Biochemist: What is the starting design, and how does it sit on its target?

Structural biologist: It is a 94-residue minibinder against a Myxococcus protein, the transcription regulator PadR N-terminal domain-containing protein. Structures and binding changes here are all computed, not measured.

Biochemist: So the target sequence is: MNFVTAGRELTQLWCGILGVITQDGEGYGLSIHDGLVGRGIIPKSTDPQSYLYDVLRDLEARGWLVSREVLSPEIAALRGGRPRIYYTLTDTGRLARQVLAS

And the starting binder is: MAVDELYEAAEEILESFLDDEKSFRRVLRRWQRVRDRLADRAHLRPQYDAFERVMLSMRADARKPNSDRKRSYRYLFYFIFAWAERFRAKIERA

Predicted complex (target, then binder):
Amino acid sequence: MNFVTAGRELTQLWCGILGVITQDGEGYGLSIHDGLVGRGIIPKSTDPQSYLYDVLRDLEARGWLVSREVLSPEIAALRGGRPRIYYTLTDTGRLARQVLAS
Amino acid sequence: MAVDELYEAAEEILESFLDDEKSFRRVLRRWQRVRDRLADRAHLRPQYDAFERVMLSMRADARKPNSDRKRSYRYLFYFIFAWAERFRAKIERA
Repeated sequence: MNFVTAGRELTQLWCGILGVITQDGEGYGLSIHDGLVGRGIIPKSTDPQSYLYDVLRDLEARGWLVSREVLSPEIAALRGGRPRIYYTLTDTGRLARQVLAS
Repeated sequence: MAVDELYEAAEEILESFLDDEKSFRRVLRRWQRVRDRLADRAHLRPQYDAFERVMLSMRADARKPNSDRKRSYRYLFYFIFAWAERFRAKIERA
């Protein structure tokens, strides 16, 4: 895979993530993955653990996303006691989506 | 041509991205002059402003201690390249 193709795929993924979160108001790992699959950006067979957490971490470190932790009895039961992390766009993230959307 | 100047300025941003503030500010001012000459085309000023603000946020992140400098440069290159392709098409249609 050449450098230009890798760049287009990654920036398309960034734009898709920002778009899913915008459309839903917020997102967490599985909900963002489901949105990307629904948009045809990620194949249905792809494991979100293989790609998504590193990208979300990068987008948050970059200042395009912010997160909050949520823990409830329902979430704790689903996640073995671990909180769910919800993401929303910052002002910079909204601008980044604007730049990346053609 | 104005499009060629745009790409030249973007290449200078990439080359100076991790430079000290004085060196980077000189390059940024050149980019801003190109921006100003293109400001009237197809209402492109908001797209220019959005790119500039996002690019500066990516630079700030890349300069943090413990950042992966090679990865940060690669991601900025991807971002600038994606922007340049889209923005060039808009300028050429105007």

Structural biologist: Yes. Binder helix 3 lies against the target's Arg62, Trp64 and Leu95. Helix 4 covers the target's Phe3, Leu10, Trp14, Val99 and Leu100, and its Arg71 and Glu85 form salt bridges with target Asp58 and Arg8.

Biochemist: Is binding better after the binder mutations R74L and R86F?

Structural biologist: No, it is predicted to be far worse, with no reliable pose. In helix 4, Arg74 touches target Phe3, and Arg86 hydrogen-bonds to the backbone of target Leu100. Phenylalanine's ring cannot make that bond, though either mutation could be responsible.

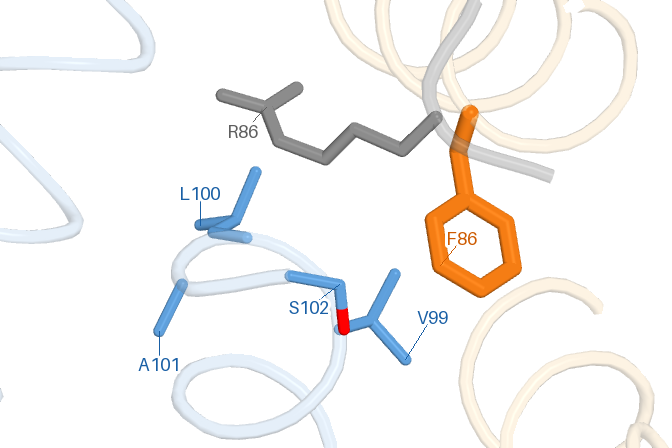
R86F beside target Val99, Leu100 and Ser102, with the old side chain gray, the new one orange and the target blue. Only one of the repeated predictions is pictured each time, with dashes for its possible hydrogen bonds; some don't hold up in repeat predictions, and the text doesn't count them.

Biochemist: Which way does binding move with R71V, F79A and A82P?

Structural biologist: Sharply down, the model says, and no placement is convincing. Valine cannot keep Arg71's salt bridge, alanine removes the ring resting on target Trp64, Val99 and Leu100, and proline may distort helix 4 beside target Thr11. Any could contribute.

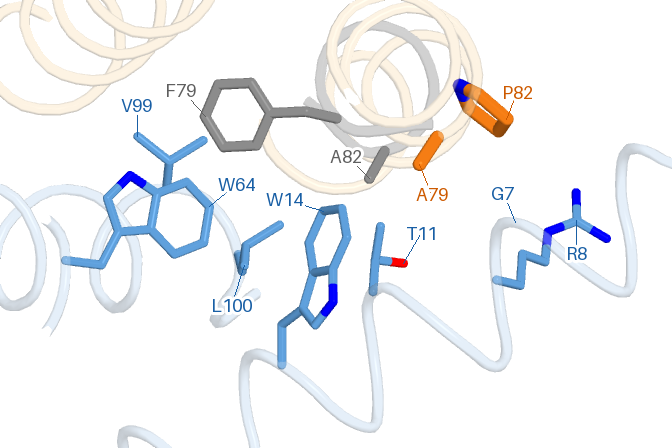
F79A and A82P laid onto the earlier pose, near target Thr11, Trp64 and Val99.

Biochemist: Does A50Y with F79Y improve on the current lead?

Structural biologist: No, predicted binding declines steeply and the pose becomes uncertain. Tyrosine may be too bulky where helix 3's Ala50 meets target Leu95, or its hydroxyl may sit poorly in Phe79's hydrophobic patch.

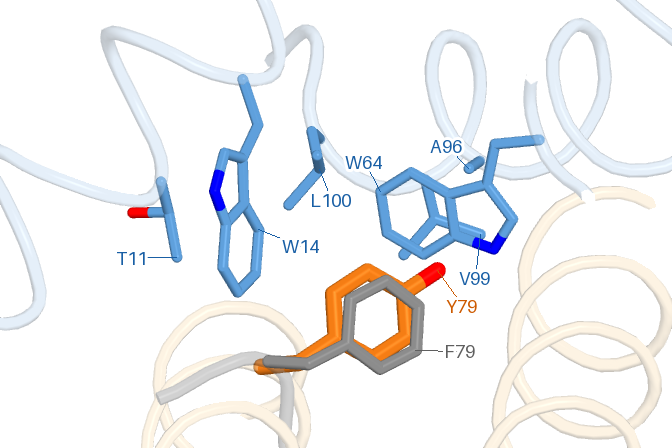
F79Y laid onto the earlier pose, near target Trp64, Val99 and Leu100.

Biochemist: Is binding better after S57T?

Structural biologist: Not better; it is computed to be about the same. Ser57, in helix 3, only grazes the target, while threonine, with its extra methyl, rests on target Thr92. Other contacts come and go, and the starting design stays the lead.

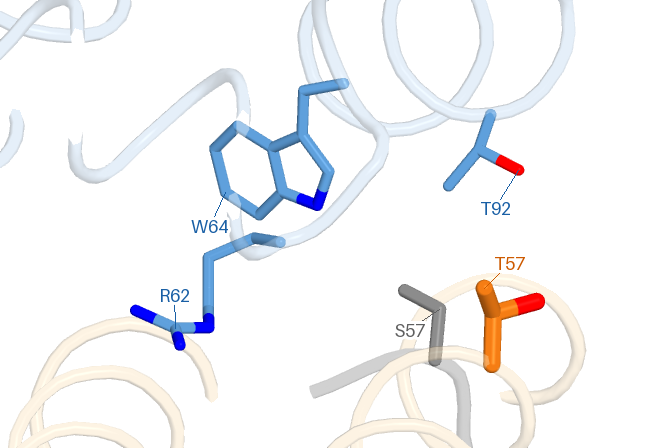
S57T beside target Arg62, Trp64 and Thr92.

Biochemist: Which direction does S57T take with A82N added?

Structural biologist: Upward: predicted binding improves, making this mutant the current lead. Thr57 touches target Thr92 and hydrogen-bonds to target Trp64. Ala82 rested on target Thr11, whereas asparagine's amide bonds to the backbone of target Gly7. Since S57T alone is neutral, I infer that Asn82 helps, by itself or with Thr57.

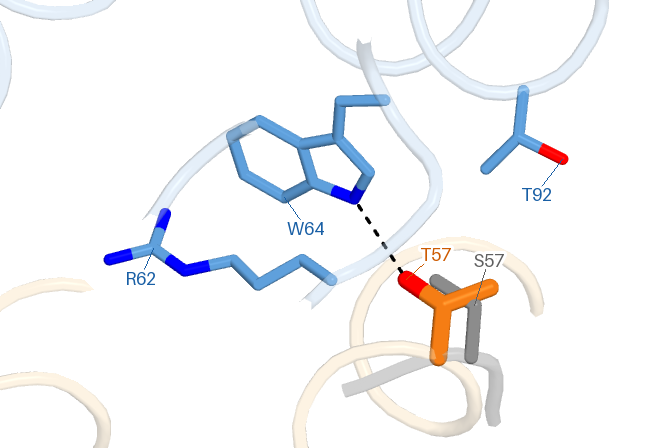
S57T beside target Arg62, Trp64 and Thr92.

Biochemist: Against that lead, does Y75D improve binding?

Structural biologist: Yes, the prediction improves, and we carry it forward. Tyr75, in helix 4, lay on target Leu10 and Trp14. Aspartate keeps the Trp14 contact and forms a salt bridge with target Arg62. That pairing probably outweighs both the lost ring and the nearby negative charge of target Asp58.

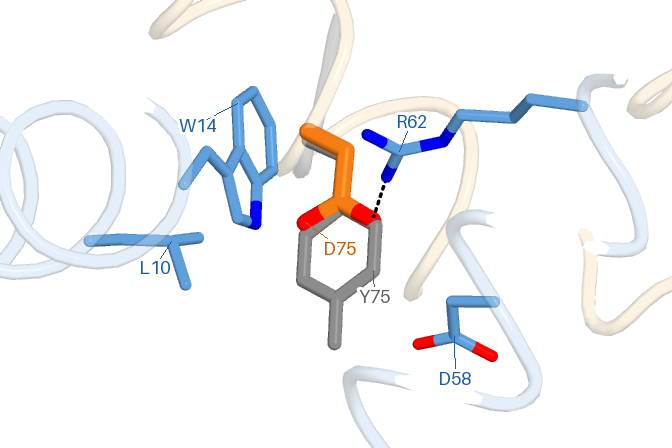
Y75D among target Leu10, Trp14, Asp58 and Arg62.

Biochemist: Is binding better after M58Y and F79L?

Structural biologist: No, it is modelled as much worse, without a dependable pose. Helix 3's flexible Met58 fits against target Trp14, Arg62 and Trp64, where a rigid ring may not. Leucine may also underfill Phe79's place. The two effects can't be separated.

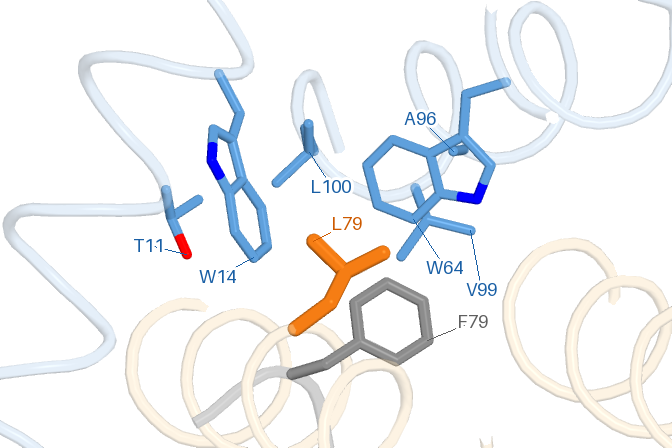
F79L near target Trp14, Val99 and Leu100.

Biochemist: Which way do E15Q, D36R and F81L take it?

Structural biologist: Up, by prediction, and all three enter the current lead. None of these positions had a steady contact in the previous lead. Now Gln15 in helix 1 and Leu81 in helix 4 lie against target Phe3, as do the binder's Glu11 and Leu14, although Phe77 lets go. Arg36, in helix 2, makes no lasting contact, and Thr57 loses its hydrogen bond. Enclosing the Phe3 ring plausibly helps, but no single mutation can claim the credit.

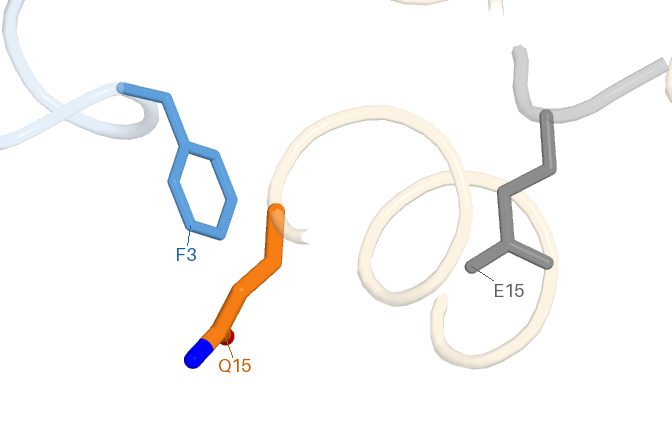
E15Q beside target Phe3, with the old binder laid onto the new pose.

Biochemist: Does F17L, R71D and D75S together improve on that?

Structural biologist: No, expected binding falls heavily, with no trustworthy pose. Serine gives up the salt bridge to target Arg62, Asp71 could repel target Asp58, and leucine replaces a loop ring touching target Met1. I suspect the charges, though neither is isolated.

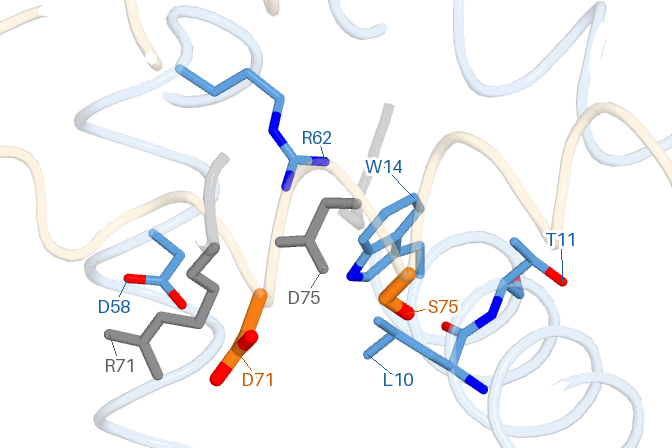
D75S and R71D laid onto the earlier pose, near target Trp14, Asp58 and Arg62.

Biochemist: Is binding better after Q15N, Y78F and F79Y?

Structural biologist: No, far worse in the model, which finds no clear pose. Asparagine shortens the reach toward target Phe3, Tyr78 loses its hydroxyl beside target Phe3, Gly7 and Leu10, and position 79 gains one beside target Val99 and Leu100. F79Y appears in both this setback and an earlier one, which is suggestive but not proof.

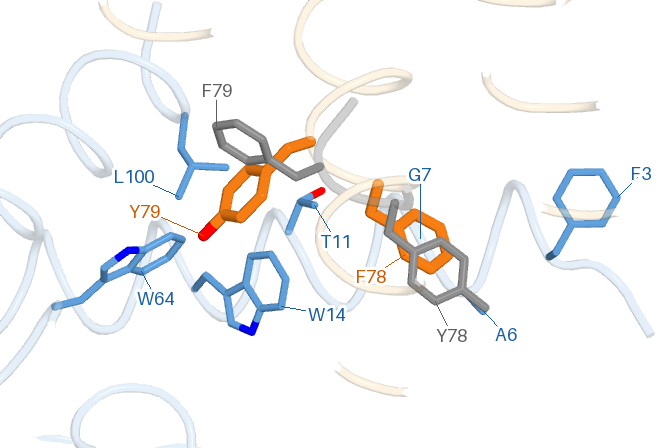
Y78F and F79Y laid onto the earlier pose, near target Phe3, Gly7 and Leu100.

Biochemist: In which direction does R71K move things?

Structural biologist: Neither, as computed, so the lead stands. Arg71 now only brushes target Asp58, while lysine forms a salt bridge with it. An exposed ion pair may gain little over contact with water.

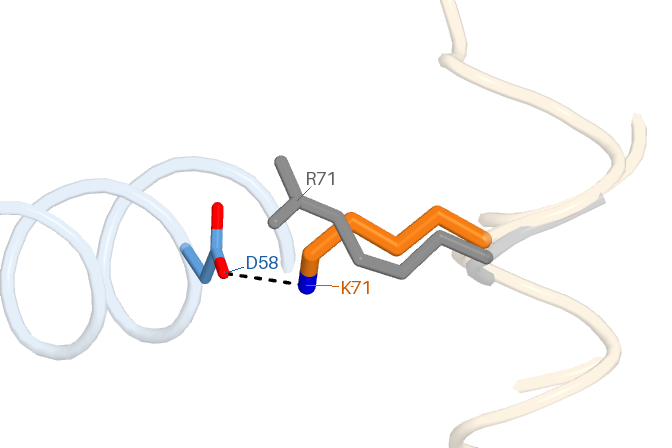
R71K beside target Asp58.

Biochemist: Does R86K improve on the current lead?

Structural biologist: No, predicted binding is on a par, and the lead keeps arginine. Arg86 hydrogen-bonds to the backbone of target Val99 and Ser102; lysine does too, and adds Leu100. Either long, positive donor seems to suit this helix end.

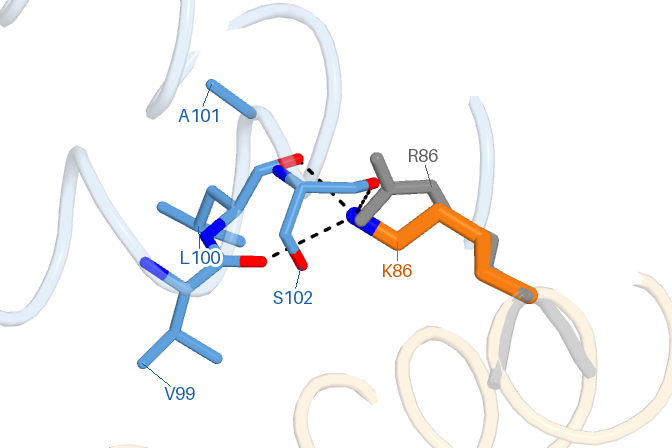
R86K beside target Val99, Leu100 and Ser102.

Biochemist: Is binding better after D19F?

Structural biologist: Not better; essentially unchanged in the model. Neither side chain at this loop position holds a contact with the target, so the ring presumably has nothing to bury against. The lead stays.

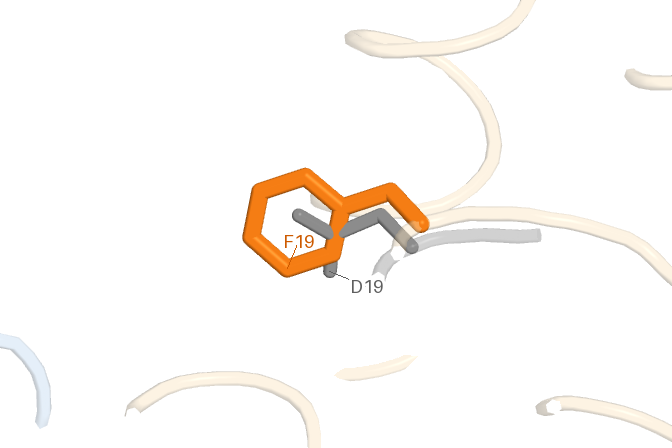
D19F, with no target residue close enough to draw.

Biochemist: Which way does binding go with A50T, R53K and D61K?

Structural biologist: It is predicted to stay level, so they aren't kept. In helix 3, positions 50 and 53 still touch target Leu95, and Thr50 also reaches target Val99. Lys61 lies against target Arg62 as aspartate did, which suggests that charge matters little there.

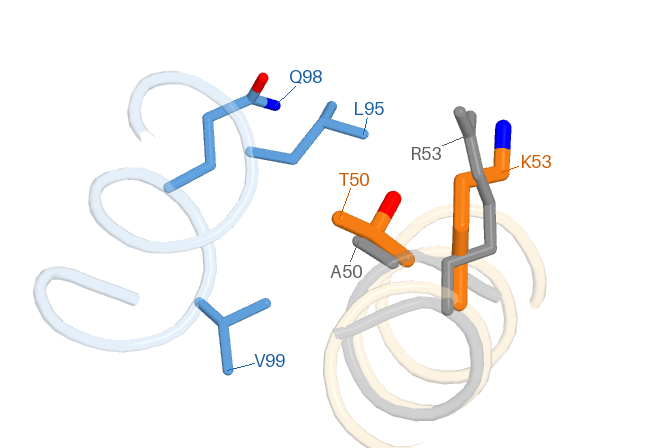
A50T and R53K near target Leu95, Gln98 and Val99.

Biochemist: Does Y78A with R86K improve on the lead?

Structural biologist: No, the computed result is comparable, and the lead is unchanged. Alanine keeps contact with target Gly7 but loses Phe3 and Leu10, while Lys86 still bonds to the target's backbone. Binder Phe17 picks up target Phe3 as Glu11 and Leu14 release it. Tyr78's ring appears dispensable here despite its broad contact.

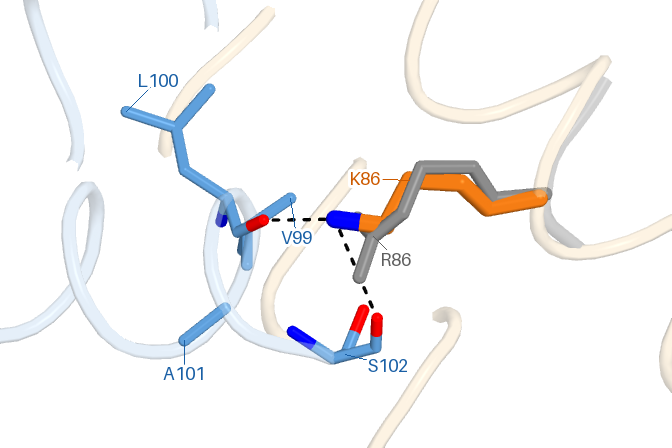
R86K beside target Val99, Leu100 and Ser102.

Biochemist: Is binding better after R71L, Y78W and K90M?

Structural biologist: No, it is expected to be much worse, and the pose is unresolved. Helix 4 loses positive charges that only skim target Asp58 and Ser102, and tryptophan may crowd the surface around target Gly7. The cause remains open.

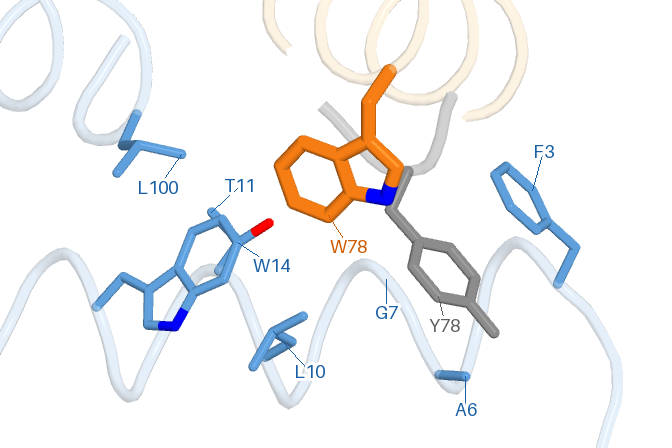
Y78W near target Phe3, Gly7 and Leu10.

Biochemist: Which direction does F17Q take?

Structural biologist: No real movement is predicted, so the lead holds. Glutamine drops the loop's contact with target Met1, which probably contributes little.

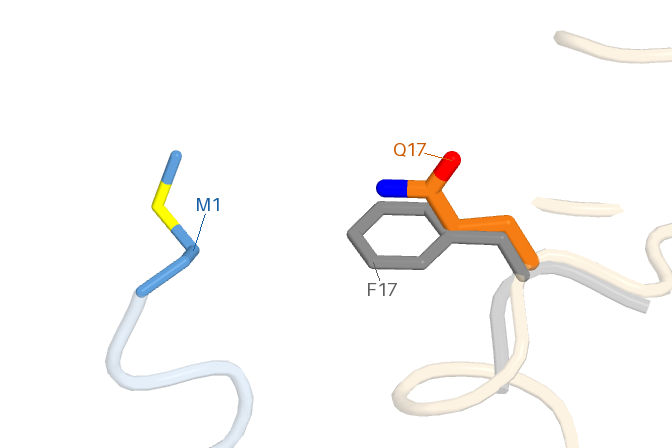
F17Q near target Met1.

Biochemist: Does N66E with R86K improve on the current lead?

Structural biologist: No, modelled binding declines greatly. The pose shifts, Lys86 has no steady contact, and the binder's Glu11, Ala50 and Val54 come off target Phe3, Leu95 and Trp64, respectively. R86K alone is neutral, implicating N66E or the pairing. Loop position 66 has no stable target contact either way, so the contacts don't explain the shift.

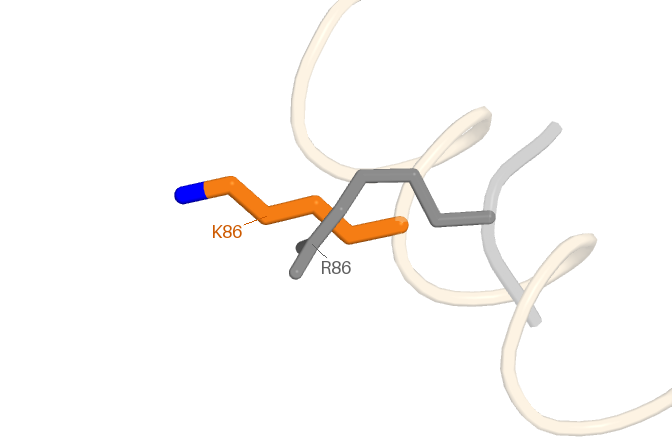
R86K with the old binder laid onto the new pose and no target residue close enough to draw.

Biochemist: Which design comes out best overall?

Structural biologist: The one carrying E15Q, D36R, S57T, Y75D, F81L and A82N. It is predicted to bind far better than the start, with a confidently modelled interface in which Asn82 now hydrogen-bonds to target Thr11.

Its sequence is: MAVDELYEAAEEILQSFLDDEKSFRRVLRRWQRVRRRLADRAHLRPQYDAFERVMLTMRADARKPNSDRKRSYRDLFYFILNWAERFRAKIERA

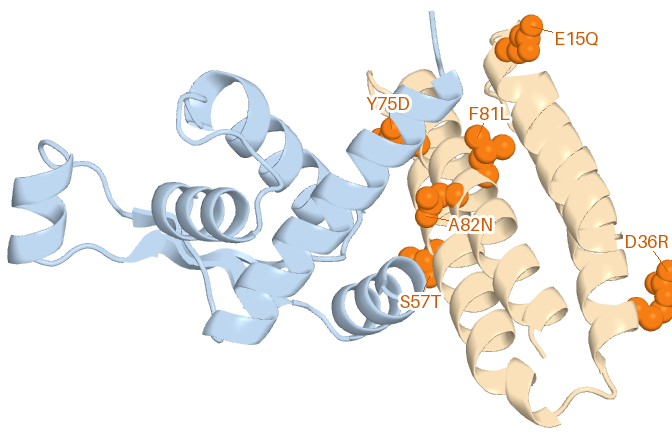
The whole final complex, with the target pale blue, the binder pale orange and side chains that differ from the start as orange spheres.

Biochemist: So what does this target want from a binder?

Structural biologist: The predictions favor a hydrophobic center: binder Val54 and Met58 against target Trp64, and Phe79 on target Val99 and Leu100. Every mutant replacing Phe79 fares far worse, though always alongside other mutations. Leu81 and helix 1 supply packing around target Phe3.

Around that center, they favor matched polar groups: aspartate at binder position 75 for target Arg62, asparagine at 82 near target Gly7 and Thr11, glutamate at 85 for target Arg8, and arginine or lysine at 86 for the target's terminal backbone. Binder positions 17, 19 and 61 look tolerant, and 78 can shrink.

With the caution that these come from combined mutations, the predictions argue against proline in helix 4, larger rings at 50, 58 or 78, glutamate at 66, and removing the positive charge at 71 or 86.